# Design review: a nanobody against a PqqD family protein

Target, a PqqD family protein: MVSDPATIYPIRSEHVTWKALDGESVLLHLETGVYFSLNETGTAAWELFDGATPLAAVGEAICARFNVSAEQVRQDLFELTQTLQEEGLVEIHEDPATPPGTDRS

Starting nanobody (VHH): EVQLVESGGGLVQPGRSLTLSCAASGFTFSSYMMGWYRQAPGKQRELVAAIIDELTDYADSVKGRFTISRDNAKNSIYLQMNSLRPEDTALYYCARWSSGSRSRPDVWGQGTQVTVSS

This is the structural model for those sequences.
């Protein structure tokens, strides 16, 4: 199934702890025990998964920051979000959520 | 062979403390994420605490009471359990995560029983 990246909004799961180090990151799902590591581009994407940024806009930010082809980013980002959703590390919403910047904990 | 051996379990009264140890062998210990799970009778195994490098995290039910630590020179992890409650009664397992960018526990110890009862 192909979803329109302008209409889906990934949000990091509240059950995931994570830490960035040297532009890469590690994720741990505290309920399932799944551990997932991300390289620099994956980390940049993960940091934008706030429920208020559509996947298309995440892709644009990656292209601007890392000077990589838009088609490659779109494909890689779609695969990444599918994998993260399968492991319960993100949720995919079809409407924007309230921006997390005012509700950090 | 890859082995994890837990020790330190026992019967303790509520409010007391206990330290569990897990000795690892057969792999490059410092390269792996490690942790503690527990399983109460009739329940699913649940993650209690995990450690990778200097990062630690805990299940909500044990935060503030349990502390995981790691000693790479002794190839061991520890679980300090303070303010024990009857709900902490379980078989406690040491676990190692597989390597790679996407991993989950792949090696388990035999477990050490912790019983918290009056």
């Amino acid at each position: 199934m192909v979803s329109d990246p302008a209409t889906i909004y990934p949000i990091r799961s509240e059950h995931v702890t994570w830490k960035a180090l040297d532009g890469e990151s590690v994720l741990l799902h505290l309920e399932t025990g799944v551990y997932f590591s991300l390289n620099e581009t994956g980390t940049a994407a993960w940091e934008l998964f706030d429920g208020a940024t559509p996947l298309a806009a995440v892709g644009e930010a990656i292209c601007a920051r890392f000077n990589v082809s838009a088609e490659q980013v779109r494909q890689d980002l779609f695969e990444l979000t599918q994998t993260l959703q399968e492991e319960g590390l993100v949720e995919i919403h079809e409407d924007p959520a309230t921006p997390p910047g005012t509700d950090r904990s | 062979e890859v082995q994890l051996v837990e020790s330190g379990g026992g019967l303790v009264q509520p409010g007391r403390s206990l330290t569990l140890s897990c000795a690892a062998s057969g792999f490059t210990f410092s390269s792996y994420m490690m942790g503690w799970y527990r399983q109460a009778p009739g329940k699913q195994r649940e993650l209690v605490a995990a450690i990778i490098d200097e990062l630690t995290d805990y299940a909500d039910s044990v935060k503030g009471r349990f502390t995981i630590s790691r000693d790479n020179a002794k190839n061991s992890i520890y679980l300090q359990m303070n303010s024990l409650r009857p709900e902490d009664t379980a078989l406690y397992y040491c676990a190692r995560w597989s390597s790679g960018s996407r991993s989950r526990p792949d090696v388990w110890g035999q477990g050490t029983q912790v019983t918290v009862s009056s």

The site lies mostly on target strands, spanning T17 to K19, V26 to H29 and G33 to S37, with loop residues L30 and T32 and helix residue E87 alongside. In the starting binder, CDR3 pairs its backbone with target Y35 and S37 and forms salt bridges with target E87. CDR1, CDR2 and framework residue L47 cover the neighboring surface. Numbering is sequential along each chain and follows no antibody scheme.

All structures and binding effects described here are computed, not measured.

## S103->A

The first variant carries S103->A in CDR3, and predicted affinity for the target worsens. Binder S103 makes a backbone hydrogen bond with target Y35. Alanine could in principle keep that bond, but the variant yields no reliable bound model, so contacts cannot explain the loss. The starting design stands.

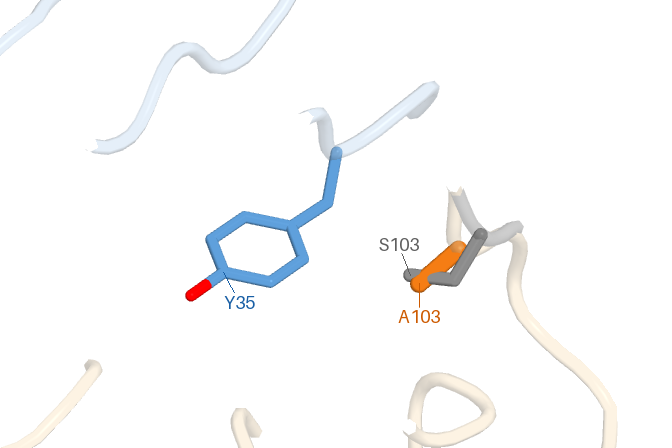
S103->A beside target Y35, with the old side chain in gray, the new one in orange and target residues in blue. Throughout, dashed lines are the polar contacts of just the one model drawn; the discussion ignores those that don't recur across predictions.

## R102->L

Taken on its own, R102->L is predicted to favor binding. The CDR3 arginine lies against target F36, T83 and E87 and forms a salt bridge with E87. Leucine gives up the bridge and the T83 contact but still meets F36 and E87. A compact hydrophobic group beside the aromatic ring may be worth more than an exposed charge pair. The replacement is carried forward.

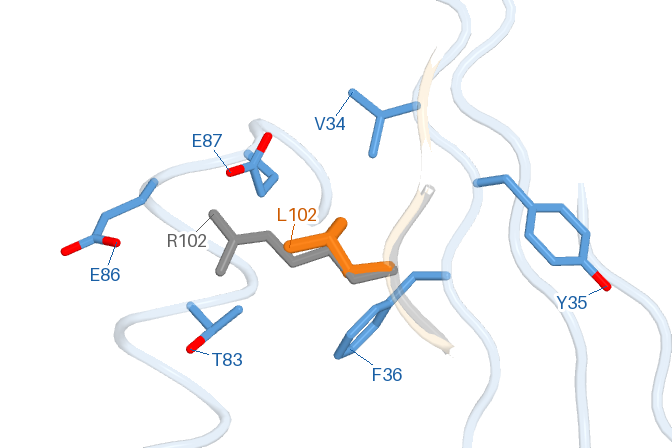
R102->L with target F36, T83, E87 and their neighbors.

## L55->W

The predicted affinity conferred by L55->W exceeds that of the best design so far. At this CDR2 position, leucine rests against target K19, whereas tryptophan reaches target V26. The broad indole ring plausibly covers this hydrophobic part of the strands better. W55 joins L102 in the binder.

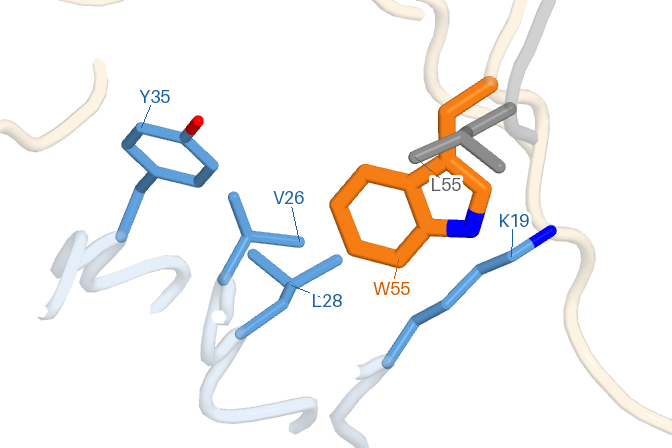
L55->W with target K19, V26, L28 and Y35.

## R104->N

The binder bearing R104->N is expected to engage the target less tightly than the best design so far. Both side chains contact target V34 from CDR3, but the shorter, neutral asparagine loses the salt bridge to target E87. That loss is the likely cost, especially as binder position 102 no longer supplies a positive charge. R104 stays.

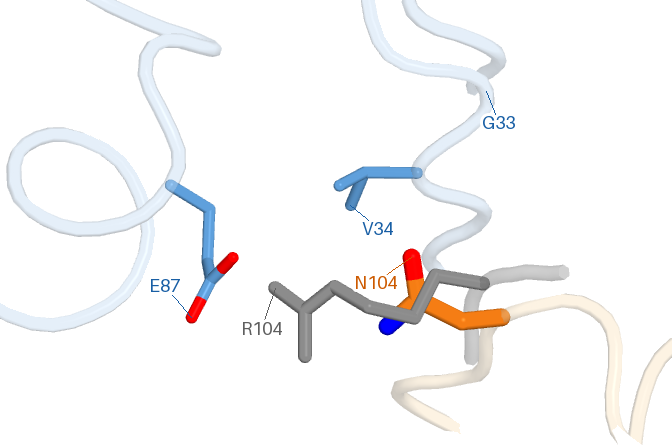
R104->N with target G33, V34 and E87.

## L102->R/S103->A

With L102->R/S103->A, predicted affinity falls. The restored arginine keeps contact with target F36 and E87 and forms salt bridges with target E86 and E87. Binder A103 retains the backbone bond to target Y35 and also nestles against that residue. These added contacts do not explain the decline, although it agrees with the earlier preference for leucine at 102. Neither replacement is kept.

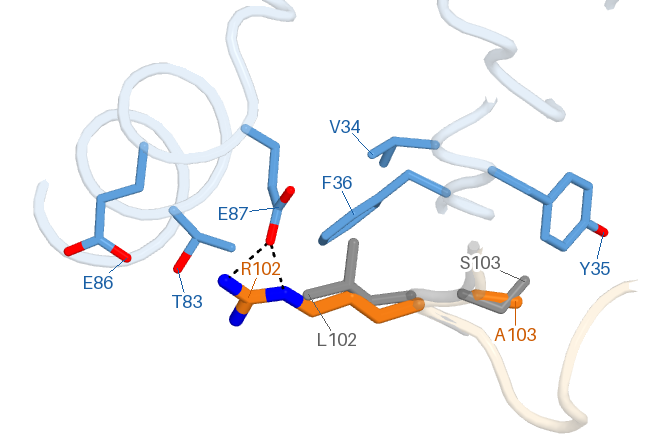
L102->R/S103->A with target Y35, F36, E86 and E87.

## W55->L/S101->L

Taken as a pair, W55->L/S101->L is predicted to disfavor binding strongly. Beforehand, binder W55 contacts target V26, and binder S101 in CDR3 shares a backbone hydrogen bond with target S37. The variant cannot be placed on the target with confidence, so its contacts are unknown. Undoing the tryptophan gain probably contributes, but this variant cannot apportion the loss. Both replacements are dropped.

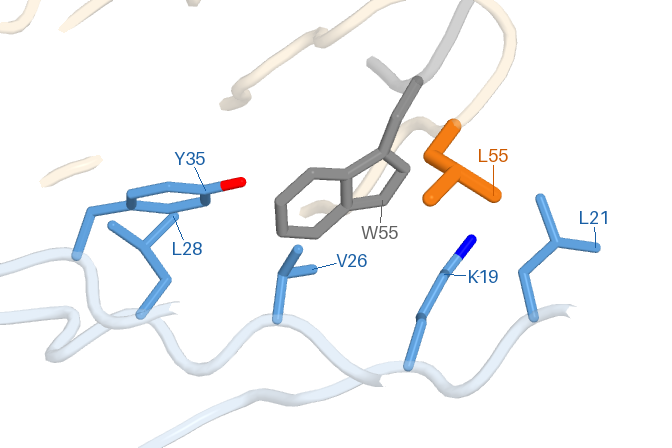
The W55->L replacement with target K19, L21, V26, L28 and Y35.

## S101->L/S103->G

The computed affinity conferred by S101->L/S103->G trails that of the best design so far. The backbone bonds survive, from binder 101 to target S37 and from binder 103 to target Y35, so the contacts offer no explanation. Glycine may loosen the loop, or leucine may suit its position poorly. Both serines remain.

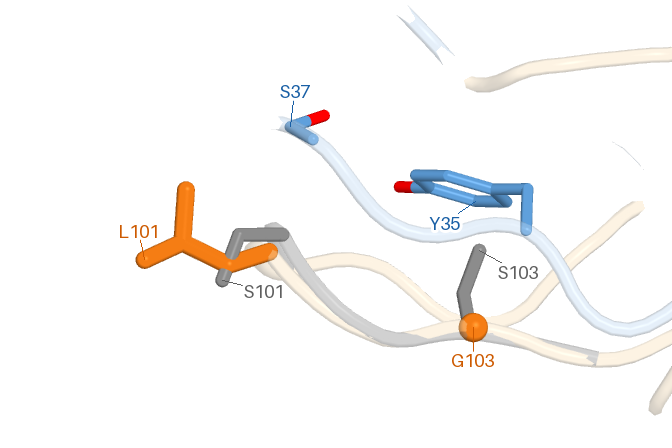
S101->L/S103->G with target Y35 and S37.

## D57->S/S103->A

The binder bearing D57->S/S103->A is predicted to engage the target far more tightly than the best design so far. In CDR2, D57 hydrogen-bonds to target T17, while serine only grazes target T17, L28 and L30. Binder A103 keeps the backbone bond to target Y35 and adds packing against it. Elsewhere, binder M33 loses contact with target L28.

Removing a charge near the target's leucines may ease burial of that surface, and alanine's methyl group may suit the tyrosine. Because S103->A fares worse alone and alongside L102->R, the change at 57 seems important, but no variant isolates it and the gain belongs to the pair. Both are carried forward.

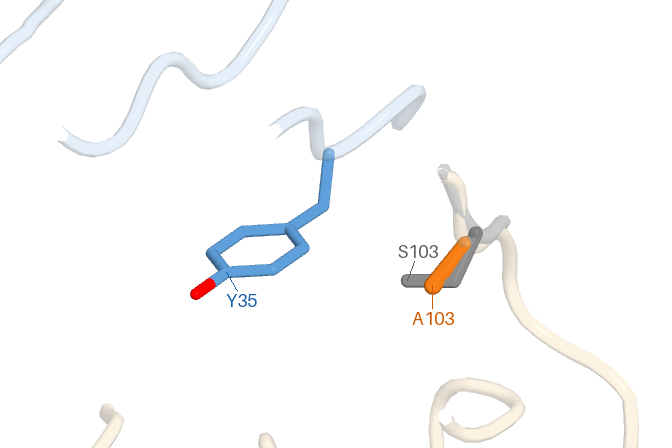
The S103->A replacement beside target Y35.

## W55->I

The next variant carries W55->I, and modelled affinity worsens. In the best design so far, binder W55 now spreads across target T17, W18, K19, V26 and L28. Isoleucine holds only K19 and V26, suggesting that a branched aliphatic group cannot span the patch as the flat ring does. Binder M33 regains target L28 and binder R104 regains target V34, without making up the difference. W55 stays.

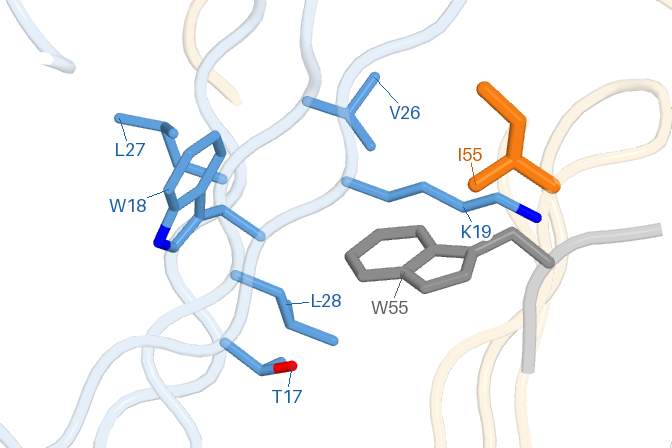
W55->I with target T17 to K19 and V26 to L28.

## W55->L/S101->V

Taken together, W55->L/S101->V appears in the predictions to disfavor binding strongly. Of the tryptophan's broad footprint, leucine retains only target K19. Binder V101 keeps the backbone bond to target S37 and adds contact with target F36, while binder M33 regains target L28. The shrunken footprint is a plausible cause, though valine may share the responsibility. Neither replacement is kept.

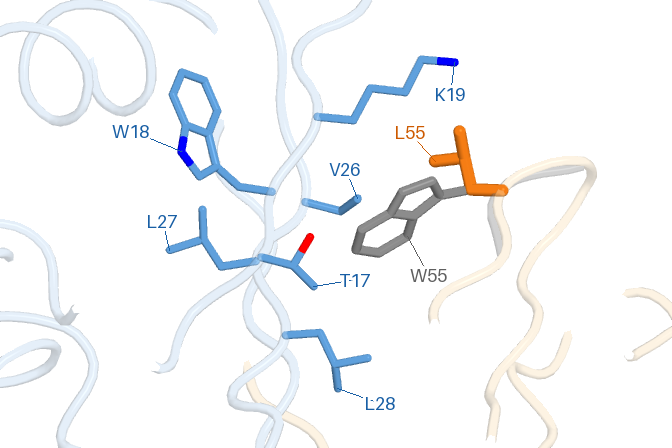
The W55->L replacement with target T17, W18, K19, V26 and L28.

## L102->Y

The predicted affinity conferred by L102->Y falls short of that of the best design so far. Tyrosine preserves leucine's contacts with target F36 and E87, reaches target V34 and hydrogen-bonds to E87. Binder M33 also meets target L28. The richer contacts do not account for the result; as with arginine, a larger and more polar side chain may fit here less well. L102 stays.

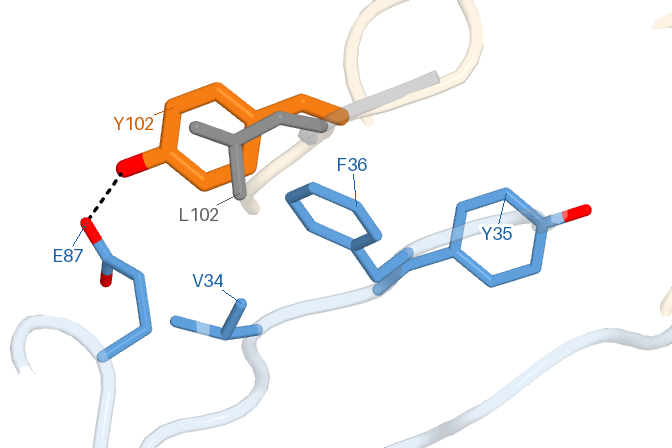
L102->Y with target V34, Y35, F36 and E87.

## W55->L

The binder bearing W55->L is expected to hold the target less tightly than the best design so far. Leucine touches target K19 and V26 but gives up T17, W18 and L28. As with isoleucine, binder M33 and R104 pick up target L28 and V34, respectively, and reduced coverage again seems the likely cost. The decline is smaller than with W55->L/S101->V, which suggests that valine adds a penalty in that pair. W55 is retained.

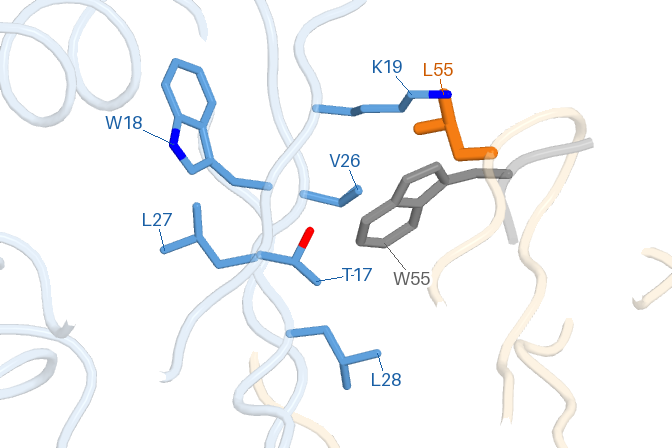
W55->L with target T17 to K19 and V26 to L28.

## S101->L

With S101->L, computed affinity declines. Leucine preserves the backbone bond to target S37 and also leans against that residue, while binder L47 loses its contact with target L28. Together with the valine result, this suggests that hydrophobic bulk at 101 is unhelpful, perhaps because it shifts how the binder sits. S101 stays.

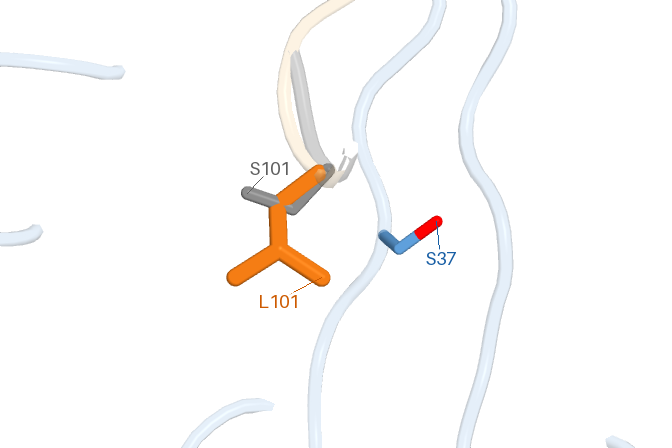
S101->L beside target S37.

## P105->L

Taken on its own, P105->L is predicted to weaken binding greatly. Proline and leucine alike only brush target G33, and the variant gains contacts from binder M33 to target L28 and from binder W97 to target L28 and Y35. These changes do not explain so large a loss. Proline restricts the backbone, so its role may be to hold CDR3 in shape. P105 stays.

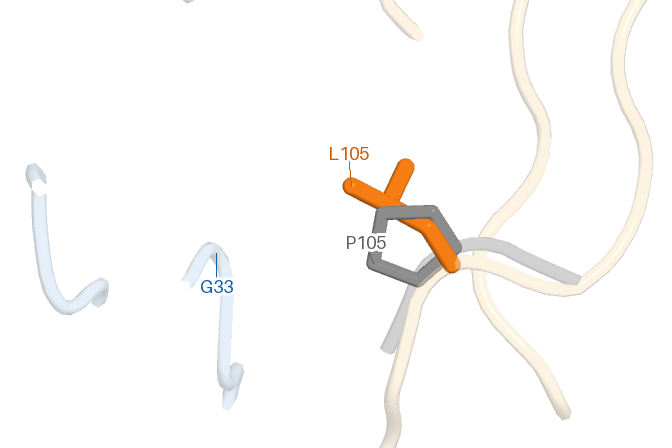
P105->L beside target G33.

## S57->T/L102->G

The modelled affinity conferred by S57->T/L102->G trails that of the best design so far by a wide margin. Where serine makes only glancing contact, threonine sits against target T17 and hydrogen-bonds to it. Glycine loses leucine's packing with target F36 and E87 and makes a backbone bond to target Y35. Binder S101 trades its backbone pairing with target S37 for a different hydrogen bond to that backbone and gains target F36, while binder W97 gains target L28.

Lost hydrophobic cover and a rearranged CDR3 could explain the decline, but the threonine's share is unknown. Both replacements are dropped.

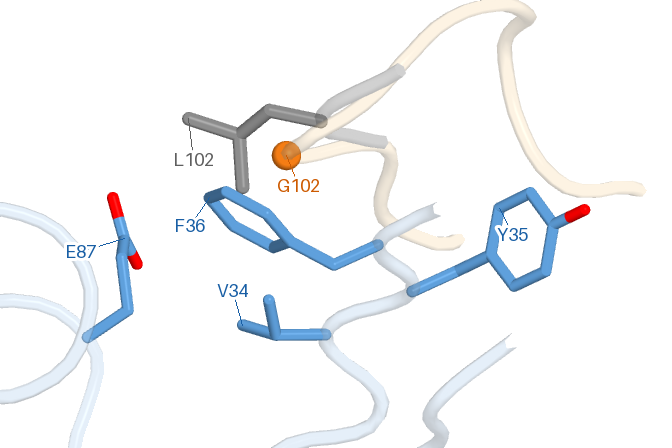
The L102->G replacement with target V34, Y35, F36 and E87.

## A103->F

The binder bearing A103->F is predicted to engage the target far less tightly than the best design so far. Alanine lies against target Y35 while their backbones hydrogen-bond. No dependable bound structure emerges for phenylalanine, so crowding is only an inference: a large ring may not fit where the chains run so close. A103 stays.

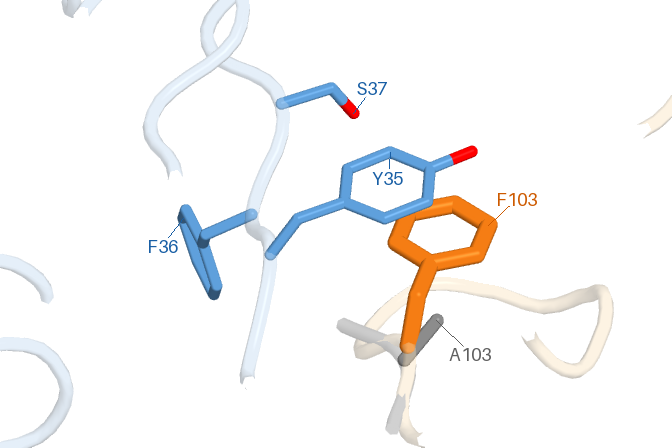
A103->F with target Y35, F36 and S37.

## W55->N

With W55->N, predicted affinity drops sharply. Tryptophan's coverage of target T17 to K19, V26 and L28 gives way to a faint contact with K19, although binder M33 regains L28. Asparagine fares worse than leucine or isoleucine alone, consistent with a patch that rewards both size and hydrophobic surface. W55 stays.

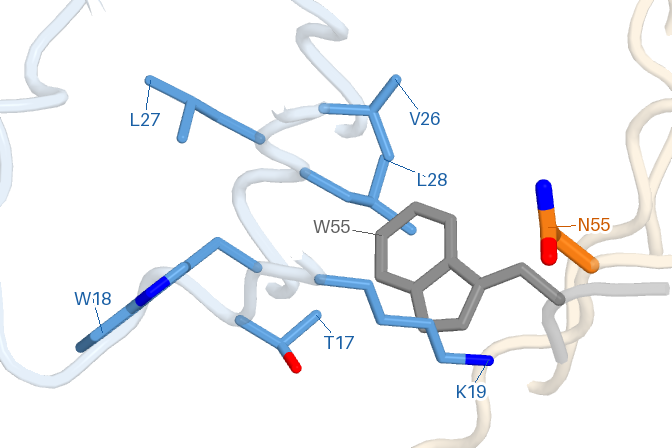
W55->N with target T17, W18, K19, V26 and L28.

## W97->F

Taken on its own, W97->F is computed to disfavor binding strongly. Binder W97, at the start of CDR3, hydrogen-bonds to the backbone of target G33. Phenylalanine rests against G33 but has no ring NH to donate, and binder M33 regains target L28. The missing bond is the likely cost, though the smaller ring may also support the loop less well. W97 stays.

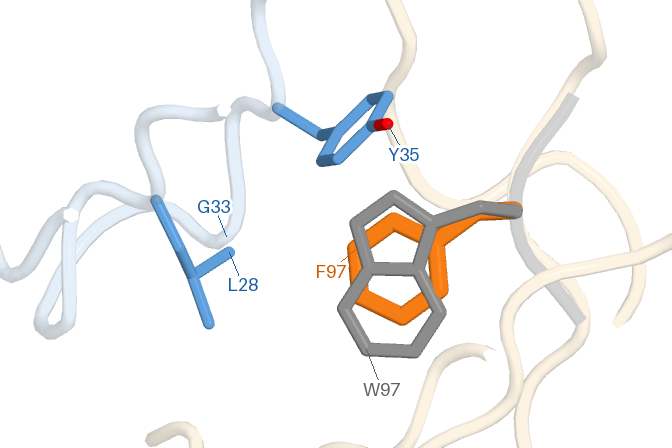
W97->F with target L28, G33 and Y35.

## L55->W/D57->S/R102->L/S103->A

The best design overall carries L55->W/D57->S/R102->L/S103->A. It is predicted to bind far better than the starting nanobody, and its interface is modelled with confidence.

Final sequence: EVQLVESGGGLVQPGRSLTLSCAASGFTFSSYMMGWYRQAPGKQRELVAAIIDEWTSYADSVKGRFTISRDNAKNSIYLQMNSLRPEDTALYYCARWSSGSLARPDVWGQGTQVTVSS

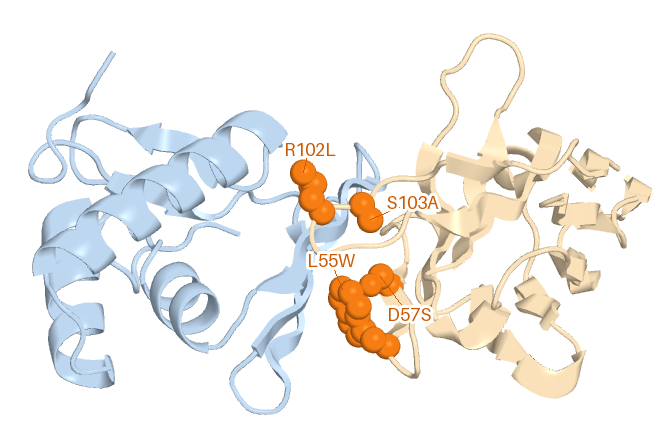
The final complex, with the target in pale blue, the binder in pale orange and the side chains that differ from the start as orange spheres.

## What this target wants from a binder

The predictions favor a CDR3 that runs along the target strand from G33 to S37, with binder 101 and 103 making backbone bonds to target S37 and Y35. Small side chains suit both positions: serine at 101, and alanine at 103 when paired with serine at 57. Between them, leucine is the preferred partner for target F36. Binder W97 supplies a hydrogen bond to target G33, binder R104 supplies the charge for target E87, and binder P105 probably shapes the loop.

On the neighboring strands, the predictions favor a broad aromatic side chain at binder 55, where tryptophan outperforms every alternative tried. Binder M33 and I52 against target Y35, and binder L47 against target L28 and L30, complete the hydrophobic face, though replacements there are untested.

The predictions argue against smaller side chains at binder 55, hydrophobic bulk at 101, a large ring at 103, arginine or tyrosine at 102, and giving up W97, R104 or P105. Added contacts alone are a poor guide, since several variants gain hydrogen bonds or salt bridges and still lose predicted affinity.